Q: The target is a bacterial ribbon-helix-helix domain-containing protein: MLTTTRFLPPEAVMCDIYASTDPSLYQSVARSVRIGGVVTSIKVERHFWQILEDIAAEGGLSLPQFLTQLHDEVIERRGEIGNFASLLRVVCATYLNRQLKP

The starting nanobody, numbered sequentially along its chain, is: QVQLQESGGGLVQPGGSLRLSCAASGSIFVLYRMGWYRQVPGKERELVATIVGRDNTDFADSARGRFTISRGNAKNTVYLQMNNLKPEDTAVYYCWSQNLLDEDDETWGQGTQVTVSS

A: All structures and binding changes here are computed predictions, not laboratory measurements.

Q: What does R33→M do in the binder's CDR1?

A: The mutant is predicted to bind worse. R33 only grazes target K101 and P102, and methionine yields no reliable pose, so contacts cannot explain the loss.

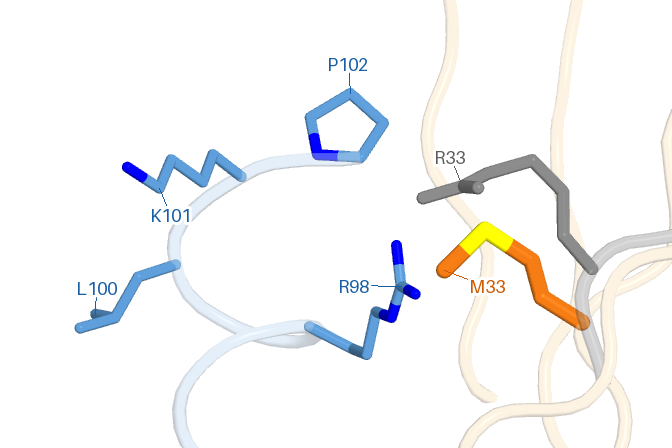
R33→M near target K101 and P102, with the old side chain gray, the new one orange and target residues blue. In every panel, a dashed line is a polar contact in that particular model; the discussion ignores those that don't recur across predictions.

Q: And R33→H?

A: Predicted affinity falls. Histidine is polar but shorter and mostly uncharged, and the complex is again too uncertain to interpret.

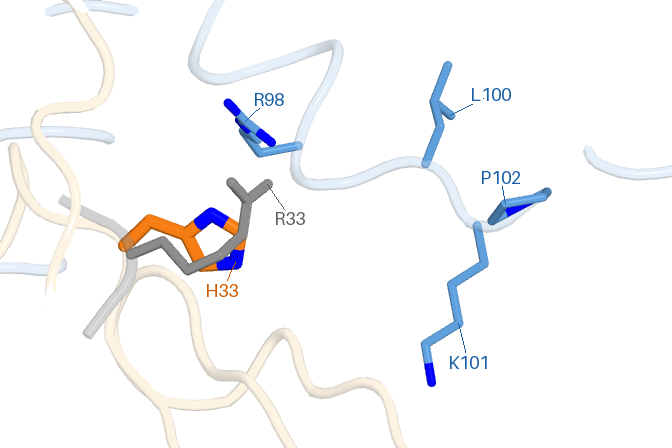
R33→H beside target R98, L100, K101 and P102.

Q: What about F29→S, also in CDR1?

A: That is a predicted loss. F29 rests against target G59, where the absence of a side chain lets a ring approach the helix. Serine probably cannot cover that surface, though its pose is uncertain.

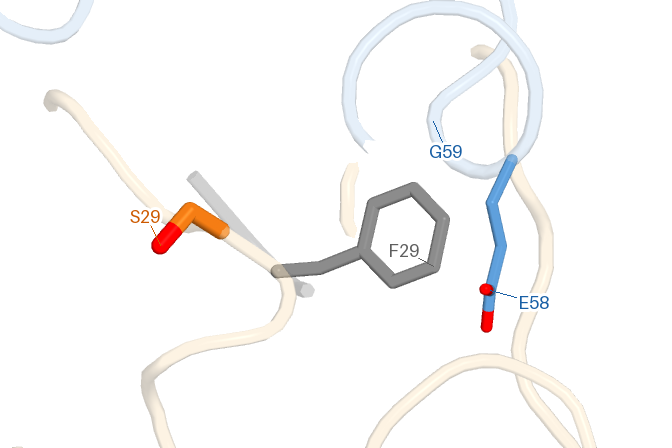
F29→S laid onto the earlier pose, with target E58 and G59.

Q: How does R33→Y fare?

A: It is predicted to bind worse, with no dependable pose. Arginine's slight contact with the target's tail apparently understates its role.

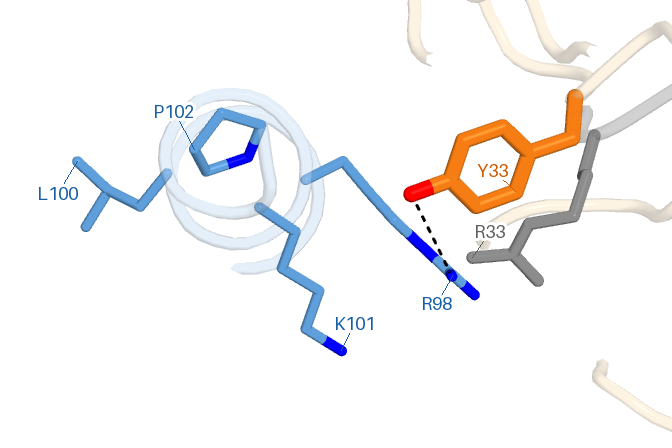
R33→Y beside target R98, L100, K101 and P102.

Q: What happens with N99→W in CDR3?

A: Predicted affinity rises sharply, making this the running best. Asparagine hardly reaches target R77, whereas tryptophan packs against V74, R77 and R78 and hydrogen-bonds to E73. Its broad ring probably suits the long arginine side chains. Binder L31 also gains contact with target F66.

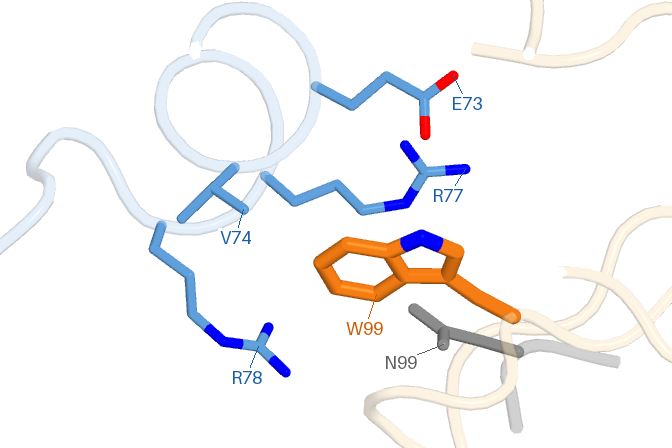
N99→W with target E73, V74, R77 and R78.

Q: With W99 in place, what does L31→R do in CDR1?

A: It brings a large predicted loss. Leucine sits against target F66 and V91. No trustworthy pose emerges for arginine, but a charge is likely unwelcome on this hydrophobic patch.

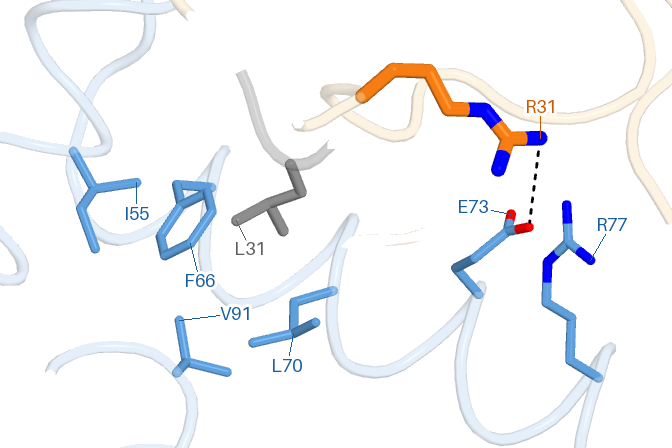
L31→R among target residues including F66 and V91.

Q: And R33→P?

A: The mutant is predicted to bind far worse. In the running best, R33 packs against target K101, while proline meets R98 instead. CDR1 gains other contacts, but binder Q1 loses a backbone hydrogen bond to target E76, and binder L101 leaves T94. All four replacements fare poorly, suggesting that arginine's reach or charge matters.

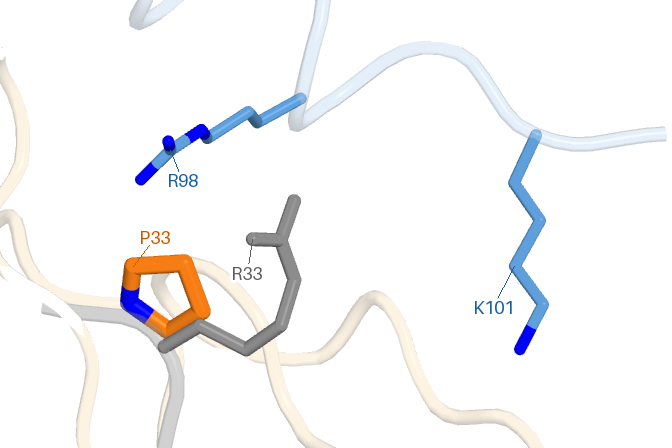
R33→P with target R98 and K101.

Q: What comes of combining S27→R and I28→L in CDR1 with N56→D in CDR2?

A: Together they give a predicted gain and become the running best. Serine only brushes target E73, while arginine lies along Q69, D72 and E73 and forms salt bridges with E73 and E76. L28 keeps isoleucine's packing on F66, Q69 and L70, and trades a backbone hydrogen bond to E73 for packing. D56 settles against target Q99, which asparagine hardly touches. Meanwhile, binder W99 loses its V74 contact and swaps its E73 hydrogen bond for packing. Charge pairing is a plausible reason for the gain, but no edit is isolated.

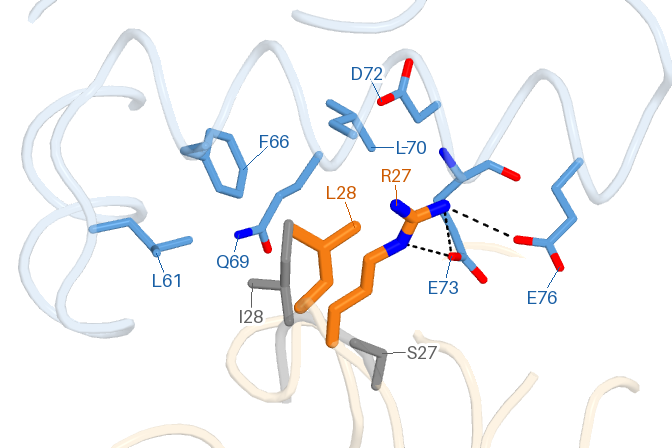
S27→R and I28→L with target F66, Q69, L70, D72, E73 and E76.

Q: What about V52→T in CDR2?

A: Predicted affinity rises, and this becomes the running best. Neither side chain touches the target consistently, so the effect looks indirect. The pose shifts, and binder R54 exchanges a backbone hydrogen bond with target E58 for one to L96's backbone, also packing against Y95 and L96. Binder D56 leaves target Q99, and binder L101 leaves T94.

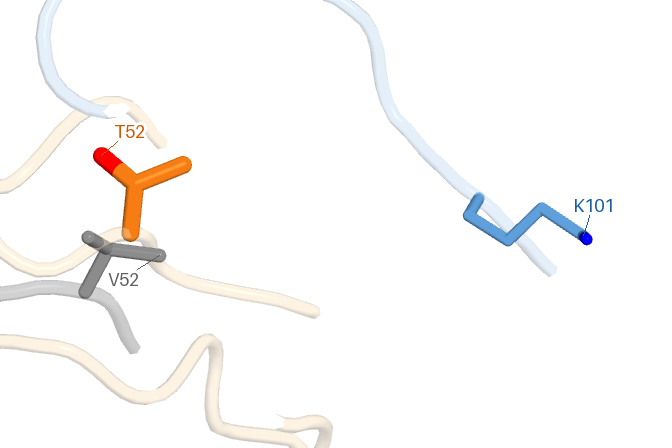
V52→T with target K101.

Q: How do T50→I and G53→N in CDR2 fare together with L101→W in CDR3?

A: The predicted loss is large. Each adds contacts: I50 reaches target L100 and P102, N53 hydrogen-bonds to Y95's backbone, and W101 adds T94 to leucine's V91 contact. However, binder R54 loses its hydrogen bond to target L96, binder L100 leaves Y95, and R27 stops packing on E73. The added bulk may displace neighbours, though this mutant cannot show which edit is responsible.

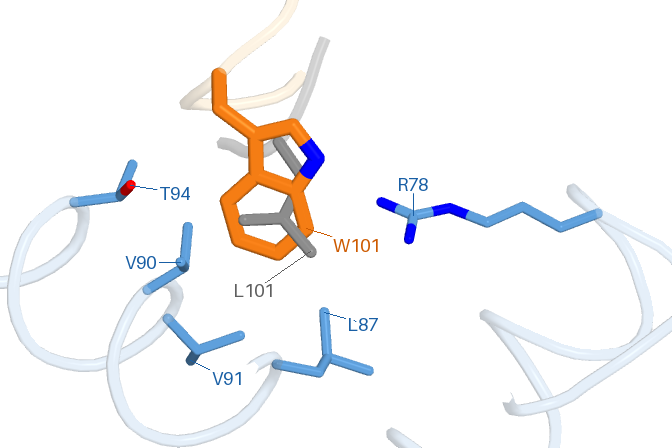
L101→W with target R78, L87, V90, V91 and T94.

Q: What does W99→P do?

A: Predicted affinity falls steeply. Tryptophan covers target E73 and R77, while proline scarcely reaches R77, and binder R27 also loses its packing on E73. The small ring probably leaves this surface uncovered and may constrain the loop.

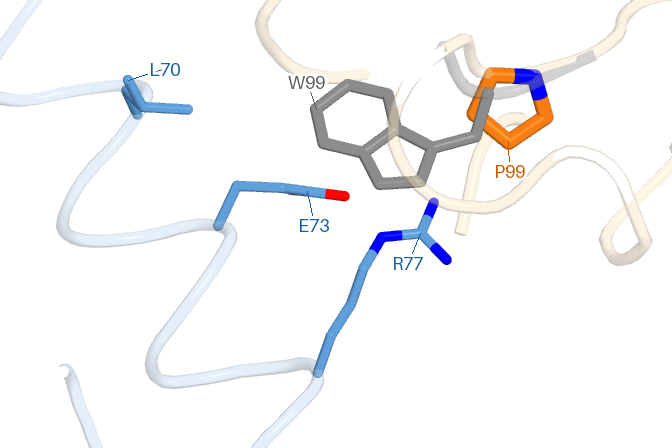
W99→P with target L70, E73 and R77.

Q: And V30→M in CDR1?

A: Predicted binding is essentially unchanged, so valine stays. Both residues touch target I55 and G59, and methionine trades E58 for F66, apparently an even exchange.

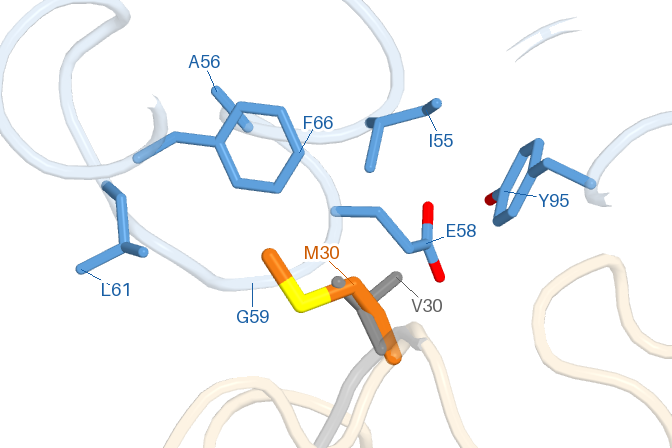
V30→M among target residues including I55, E58, G59 and F66.

Q: What about L100→I in the binder's CDR3?

A: Predicted affinity holds about level, and leucine stays. Both isomers pack against target T94 and Y95, suggesting that branching matters little here.

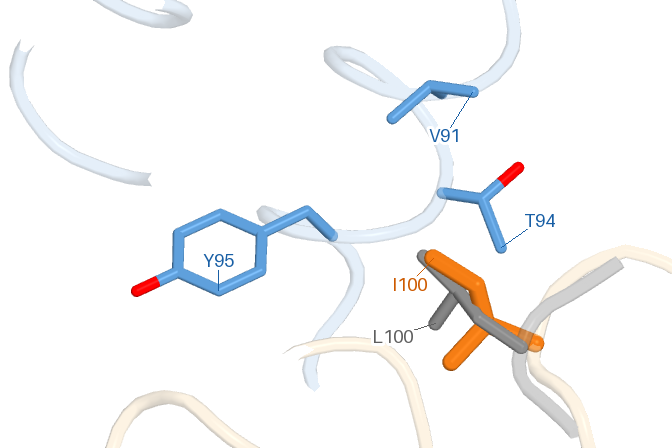
Binder L100→I with target V91, T94 and Y95.

Q: What follows from R27→S and V30→F, together with Q98→L in CDR3?

A: This mutant is predicted to bind much worse. Serine keeps only the contact with target Q69, giving up both salt bridges. F30 touches I55, G59 and F66, as methionine does, and L98 loses glutamine's faint contact with target K101. The pose shifts, pulling binder R54 off target L96. The lost charge pairs are a likely contributor, but the edits cannot be separated.

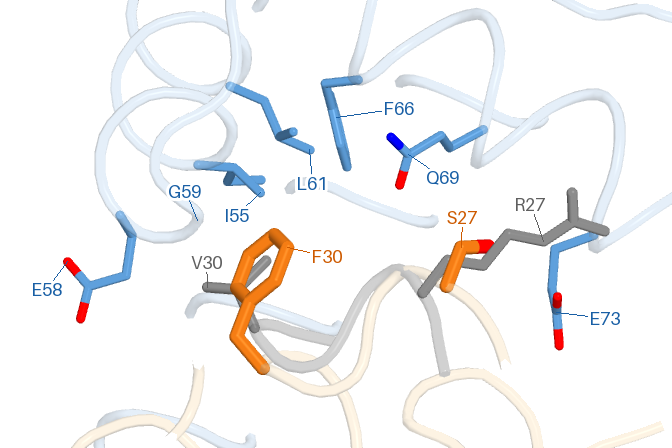
R27→S and V30→F among target residues including I55, G59, F66, Q69 and E73.

Q: What does L101→W do alone?

A: Predicted affinity drops sharply. Leucine touches target V91, and tryptophan adds L70, L87 and T94, so the contacts do not explain the loss. The ring may be too bulky to fit comfortably. This edit could account for the earlier loss alongside T50→I and G53→N, whose own effects remain unknown.

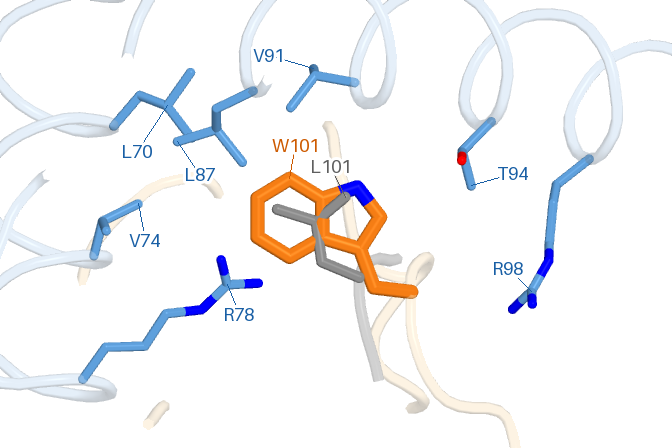
L101→W among target residues including L70, L87, V91 and T94.

Q: And W99→N?

A: The reversion is a large predicted loss. Asparagine gives up the packing on target E73 and only skims R77. As the pose shifts, binder Y32 loses its hydrogen bond to R77, and binder D56 comes away from target R98. Tryptophan thus seems to help position the wider interface.

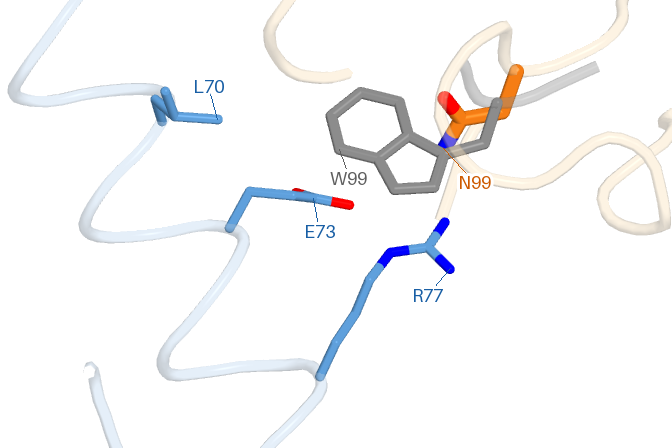
W99→N with target L70, E73 and R77.

Q: Which design is best overall?

A: The one carrying S27→R, I28→L, V52→T, N56→D and N99→W. It has a confidently modelled interface and is predicted to bind far better than the start: QVQLQESGGGLVQPGGSLRLSCAASGRLFVLYRMGWYRQVPGKERELVATITGRDDTDFADSARGRFTISRGNAKNTVYLQMNNLKPEDTAVYYCWSQWLLDEDDETWGQGTQVTVSS

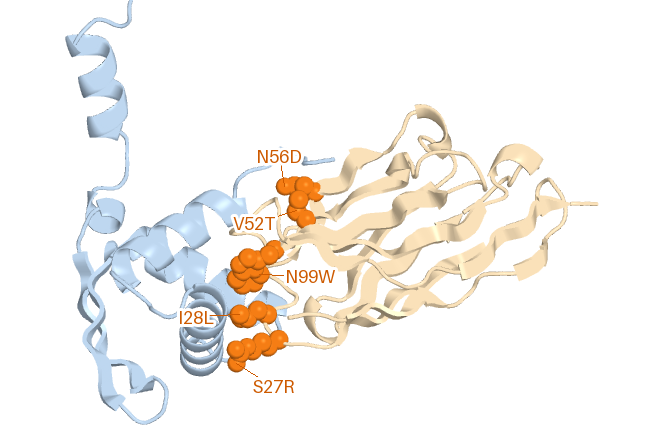
The final complex, with the target pale blue, the binder pale orange and side chains changed from the start as orange spheres.

Q: What does this target want from a binder?

A: Most clearly, the predictions favor a broad aromatic side chain at binder position 99, with tryptophan covering target E73 and R77. They also favor moderately sized hydrophobic residues: L28 and L31 around target F66, valine or methionine at 30 against I55, leucine or isoleucine at 100 against T94 and Y95, and leucine at 101 against V91.

Complementary charges surround that packing, with binder R27 facing target E73 and E76, D56 facing R98, and D105 facing R77, although none is tested alone. The predictions also favor keeping binder F29 and R33, and threonine at 52, which seems to help R54 reach target Y95 and L96.

They argue against a positive charge at 31, a small residue at 29 or 99, and tryptophan at 101, where extra contacts come with weaker predicted binding.